Mutating a minibinder against a bacterial cupin

The target is a bacterial cupin with this sequence: MEVGFTTTGAGDHTALYQGLPGGVCPCPHYGYVFKGTIRCRYPGQDVADEVARTGDVYYFEPGHVLIYEEETEALELNPAEQLNVLMDHVESVARRASG

The starting minibinder has this sequence: VRKRKERMRVRVRNLEIEIDYDEEEGTYAIEIINLDTGESVVQDDLDEEEAMGGVLLAVAMLN

All structures and binding effects here are predicted rather than measured, and may be mistaken.

The first round combines I17W and M52Q, and the variant ranks far worse than the starting design, which remains the template, the best design so far. M52, on the binder's helix, lies against the target's M1, Y30, L77 and N78, while I17, on the second strand, grazes target L75. The variant cannot be placed reliably. A polar glutamine may suit that largely nonpolar patch poorly, or the tryptophan may be too bulky.

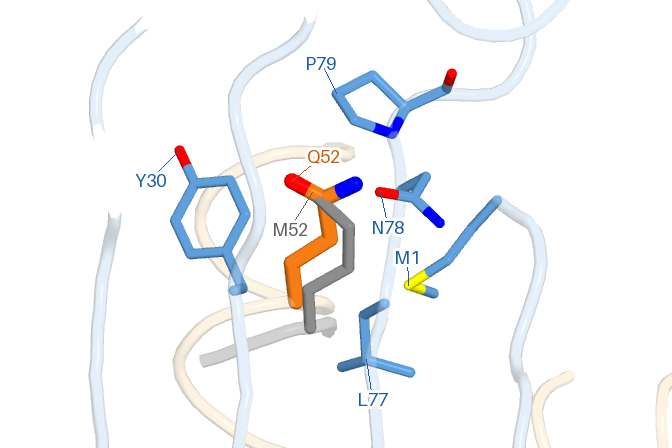
M52Q is shown with target M1, Y30, L77, N78 and P79, with the old side chain gray, the new one orange and target residues blue. Throughout, dashed lines are the polar contacts of just the one model drawn; the discussion ignores those that don't recur across predictions.

With E49D, the ranking is essentially unchanged. This helix residue only brushes target Y30 as either glutamate or aspartate, so shortening it while keeping the charge seems to matter little. The mutation is not kept.

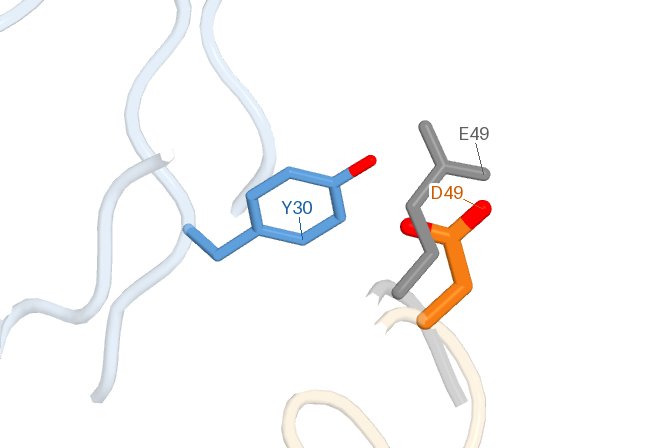
E49D is shown beside target Y30.

G53L is predicted to strengthen binding. The helix glycine has no lasting contact with the target, whereas leucine rests against target Y30, plausibly giving the aromatic ring a nonpolar partner. Binder E49 also gains a hydrogen bond to that tyrosine. This variant becomes the template.

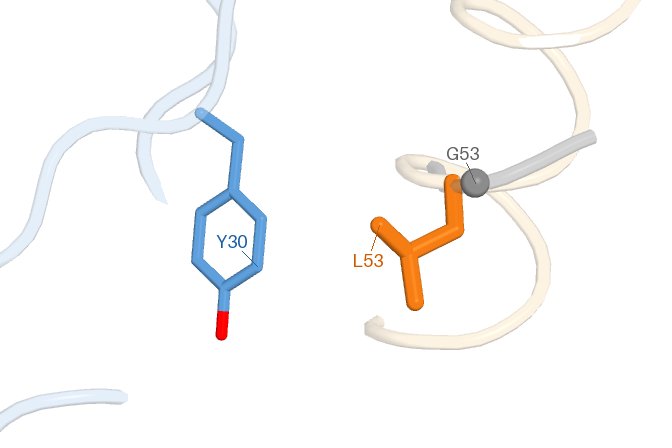
G53L is shown beside target Y30.

T27V ranks about level with the template and is set aside. Neither threonine nor the similarly sized valine makes steady contact with the target from this third-strand position.

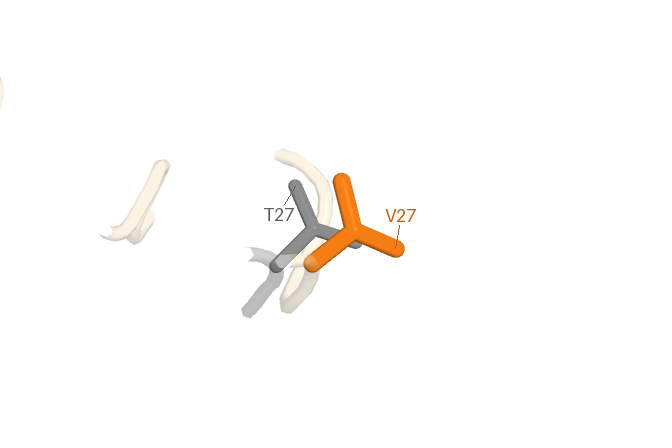
T27V is shown, with no target residue near enough to draw.

Pairing M8A with V59Y makes predicted binding far weaker. In the template, first-strand M8 touches target V3, and helix residue V59 sits against target Y32 and F34. No dependable pose emerges for the variant. Alanine may fall short of V3, or tyrosine may crowd the two aromatic rings, but the effects cannot be separated.

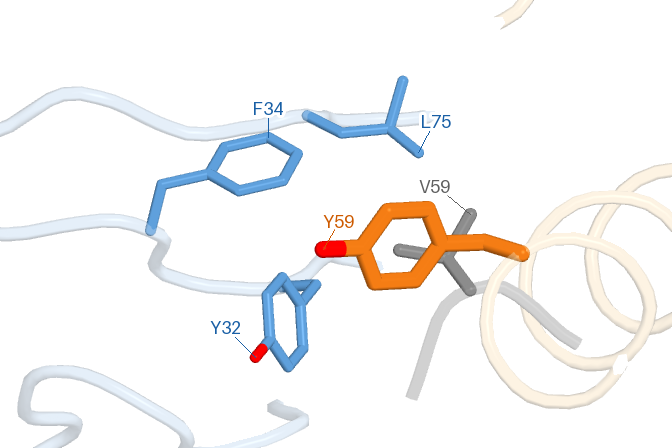
V59Y is shown with target Y32, F34 and L75.

The helix mutations E48R and A51T together rank lower. E48 hydrogen-bonds to the backbone of target M1 and A80, whereas arginine only skims target M1, P79 and E81. T51 meets target M1 more fully than alanine does, but binder M52 loses target P79. Losing a carboxylate that can accept backbone hydrogen bonds is a plausible cost.

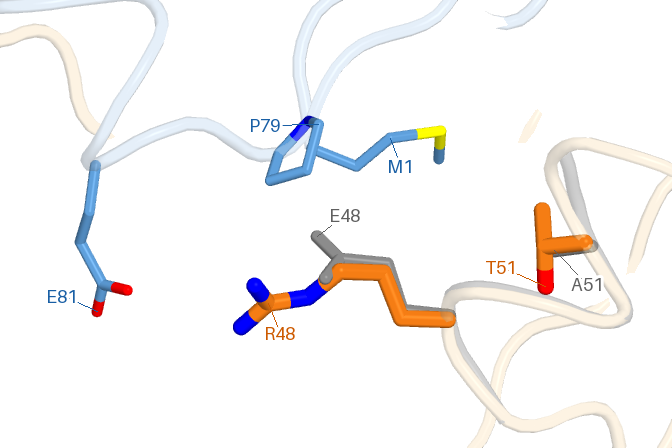
E48R and A51T are shown near target M1, P79 and E81, with the old binder laid onto the new pose.

V12F with V59L is predicted to weaken binding. On the first strand, phenylalanine keeps valine's contacts with target F5 and F34 and adds E73, while leucine still meets target Y32 and F34. However, binder R13, L56 and A60 lose their packing against target F34, L75 and Y32, respectively. The larger side chains may hold their neighbors away from the surface.

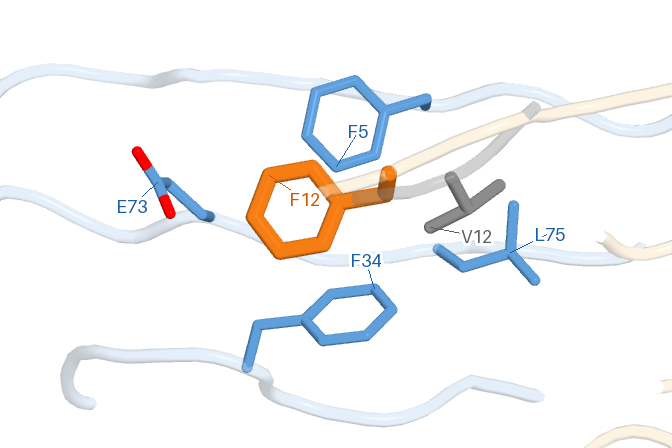
V12F is shown with target F5, F34, E73 and L75.

A round combining R2L, R11W and V12E ranks worse. Loop residue L2 just reaches target M1, W11 loses arginine's faint touch on target F5, and E12 gives up valine's packing against target F5 and F34. Binder V10 picks up F34, yet putting a charge beside these aromatic rings is a likely penalty.

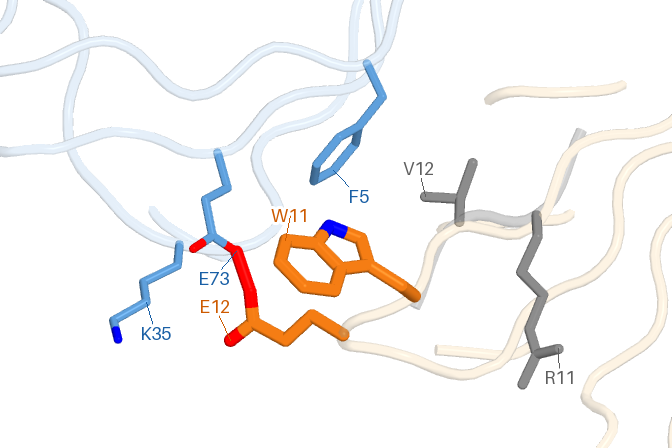
V12E and R11W are shown near target F5, K35 and E73, with the old binder laid onto the new pose.

With R11Q, L15F and L56A, predicted binding is far stronger, and all three enter the template. Q11 has no steady target contact. F15, on the second strand, packs against target F34, which leucine only grazes. On the helix, L56 touches target Y30, G31, Y32, V57, L75 and L77, whereas alanine touches only G31.

Meanwhile, binder R13, I17 and L57 gain contacts with target F5, L75 and V57, respectively, although binder E49 loses its hydrogen bond and N63 its contact with target F34. A small residue opposite the target's glycine may let the surrounding surfaces settle together, but this round alone cannot divide the credit.

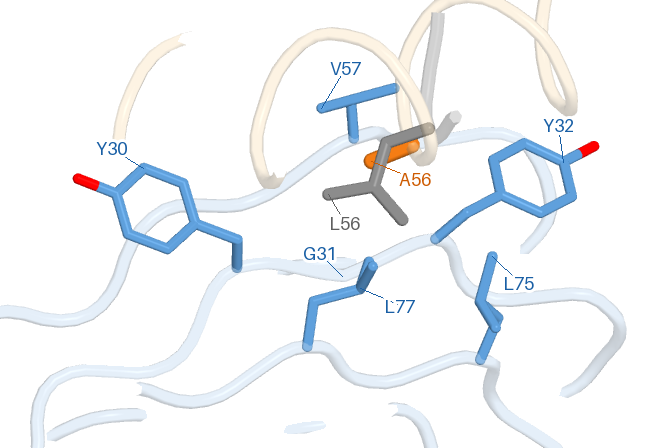
L56A is shown with target Y30, G31, Y32, V57, L75 and L77.

The lone reversal A56L ranks far lower. Leucine regains its broad contacts and binder E49 its hydrogen bond, but binder V59 and N63 lose packing against target L75 and Y32, respectively. This isolates alanine as important in this template. Leucine probably acts as a wedge, showing that a side chain can touch more residues and still fit less well.

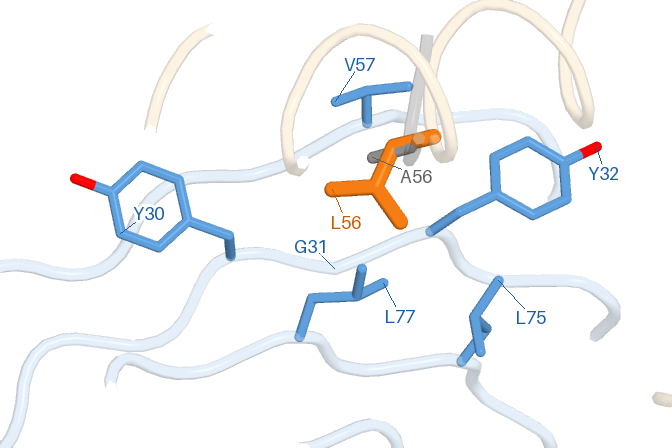
A56L is shown with target Y30, G31, Y32, V57, L75 and L77.

Together, Y28I, M52W and L53F are predicted to weaken binding greatly. Third-strand I28 loses tyrosine's contact with target M1, and W52 loses methionine's contacts with target L77 and N78. F53 keeps target Y30 and adds target Y59, but binder E48 lets go of target M1. A rigid indole may follow this surface less well than flexible methionine.

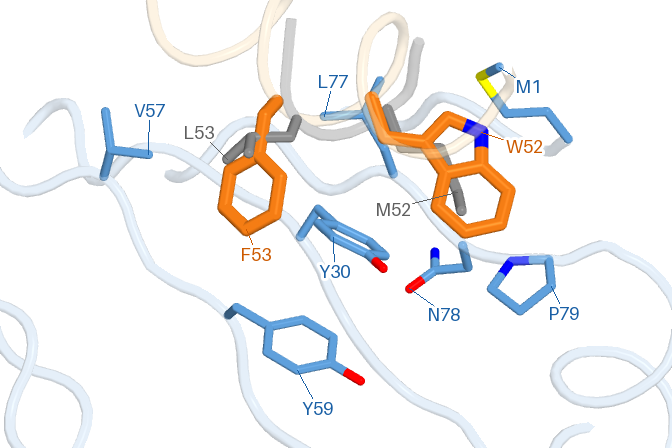
M52W and L53F are shown with target residues including M1, Y30, Y59, L77 and N78.

The combination of R13K, M52F and A56L ranks far worse. Loop residue K13 preserves the salt bridge to target E73, and F52 keeps methionine's partners. L56 again spreads around target G31, while binder V59 loses target L75 and binder E48 loses target M1. A56L could explain the drop by itself, so the other mutations are hard to judge.

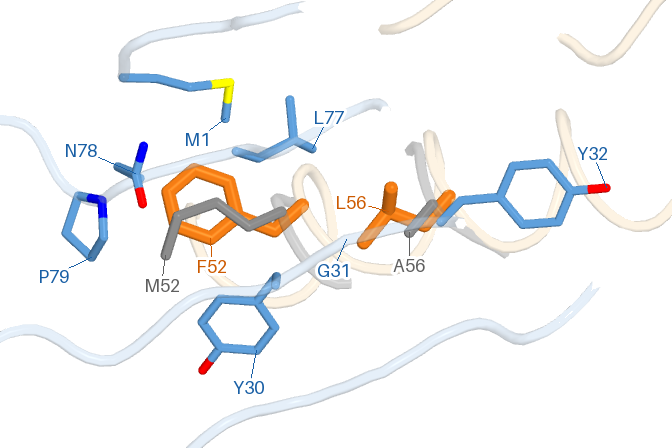
M52F and A56L are shown with target residues including M1, Y30, G31, Y32 and L77.

R13K with T27V ranks higher, and the pair is carried forward. Like arginine, lysine lies against target F5 and F34 and forms a salt bridge with E73, while binder position 27 stays out of contact. Binder E48 and N63 even lose some packing, so the contacts do not explain the gain. The earlier neutral result for T27V hints at lysine, but comes from a different template.

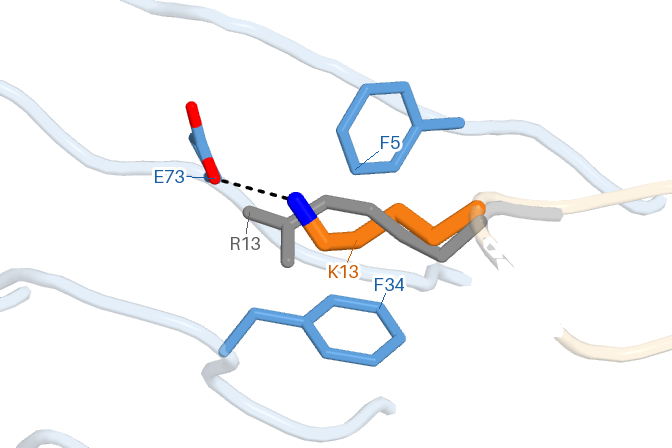
R13K is shown with target F5, F34 and E73.

Introducing E49D, M52R and L53K leaves predicted binding far weaker. All three template residues pack against target Y30, with M52 also spanning target M1, L77, N78 and P79. The variant has no trustworthy pose. Two positive charges on a largely nonpolar patch would probably be costly to strip of water.

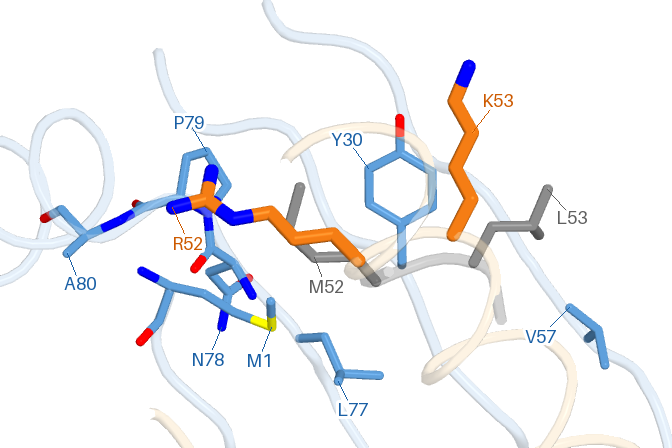
M52R and L53K are shown near target Y30, V57 and L77, with the variant laid onto the earlier design's pose.

S40V alone ranks far lower. Neither residue has a steady target contact from this fourth-strand position, yet the pose shifts. Binder Y28 and E48 gain contacts around target M1, while binder M8 loses target V3 and binder V12 loses target F5 and F34. The effect appears indirect, perhaps through a change in the binder's own packing.

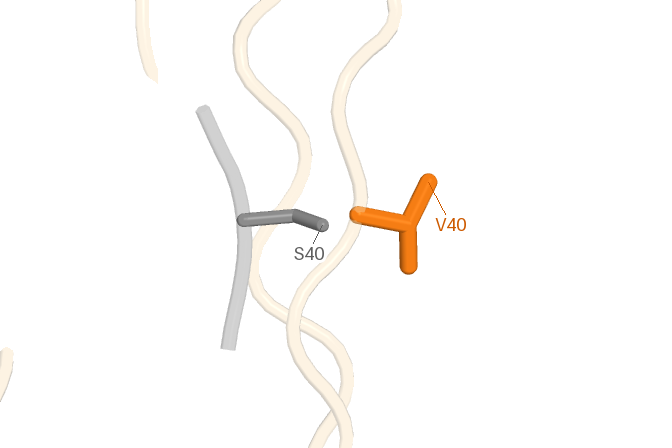
S40V is shown with the old binder laid onto the new pose and no target residue near enough to draw.

M8H and V12I leave the ranking about the same and are not adopted. Histidine loses target V3, which binder I19 picks up. Isoleucine keeps target F5 and F34 and adds G4, though both it and binder I17 lose target L75. The gains and losses may roughly cancel.

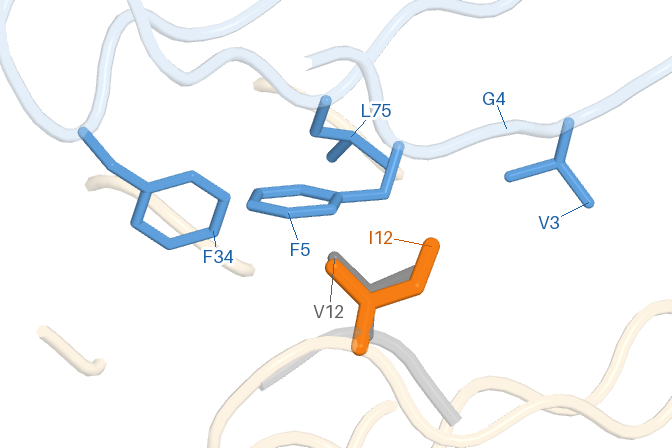
V12I is shown with target V3, G4, F5, F34 and L75.

For I19L, A56L and L57P together, predicted binding is much weaker. Second-strand L19 still meets target M1, but L56 again puts bulk over target G31, and P57 retains little of leucine's contact with target V57. The pose shifts, costing binder Y28, E48 and E49 their contacts with target M1 or Y30. Proline may distort the helix, adding to the penalty already seen for A56L.

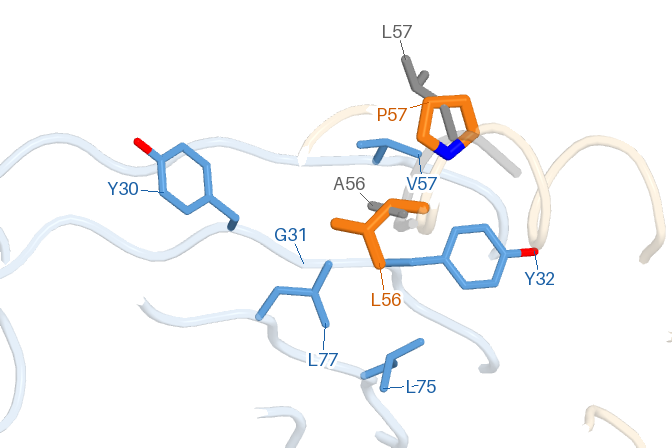
A56L and L57P are shown with target Y30, G31, Y32, V57, L75 and L77.

V12I paired with S40V ranks far worse. Of valine's target partners F5, F34 and L75, I12 keeps only F34, and binder I17 also loses L75. V40 makes no steady contact, while binder E48 and N63 gain some packing. S40V is the likelier cause, since it produces a large drop alone.

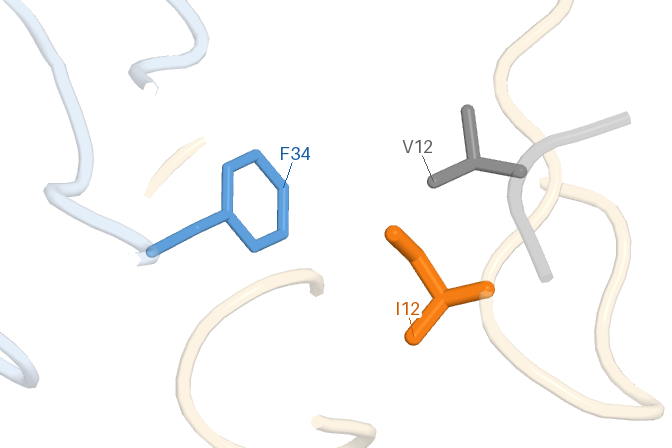
V12I is shown beside target F34, with the old binder laid onto the new pose.

The best design overall carries R11Q, R13K, L15F, T27V, G53L and L56A. It ranks far better than the start, and its interface is predicted with confidence. Its sequence is: VRKRKERMRVQVKNFEIEIDYDEEEGVYAIEIINLDTGESVVQDDLDEEEAMLGVALAVAMLN

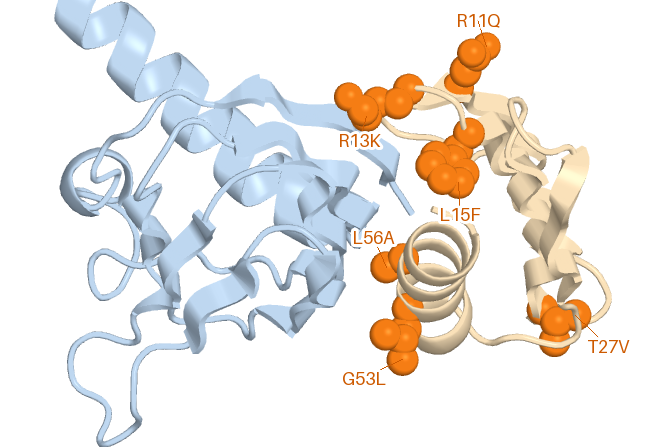
The final complex is shown with the target pale blue, the binder pale orange and the side chains that differ from the start as orange spheres.

The predictions favor a binder that lays closely fitted, mostly nonpolar side chains across this cupin's strands. On the helix, the clearest preference is for a small alanine at position 56, opposite target G31. Leucine at 53 covers target Y30, and the best design keeps flexible M52 against target M1, Y30 and L77, and compact V59 against target Y32, F34 and L75.

Around target F5 and F34, the favored arrangement has valine or possibly isoleucine at binder position 12, phenylalanine at 15, and lysine at 13 reaching target E73. Binder E48 supplies a hydrogen bond to the backbone of target M1. These choices, like those at 52 and 59, rest on combined mutations and are less certain.

The predictions disfavor leucine at 56 and valine in place of S40, even though the latter makes no steady target contact. More tentatively, they argue against charge at binder positions 12, 52 and 53, large rings at 12, 52 and 59, arginine at 48, and proline within the helix.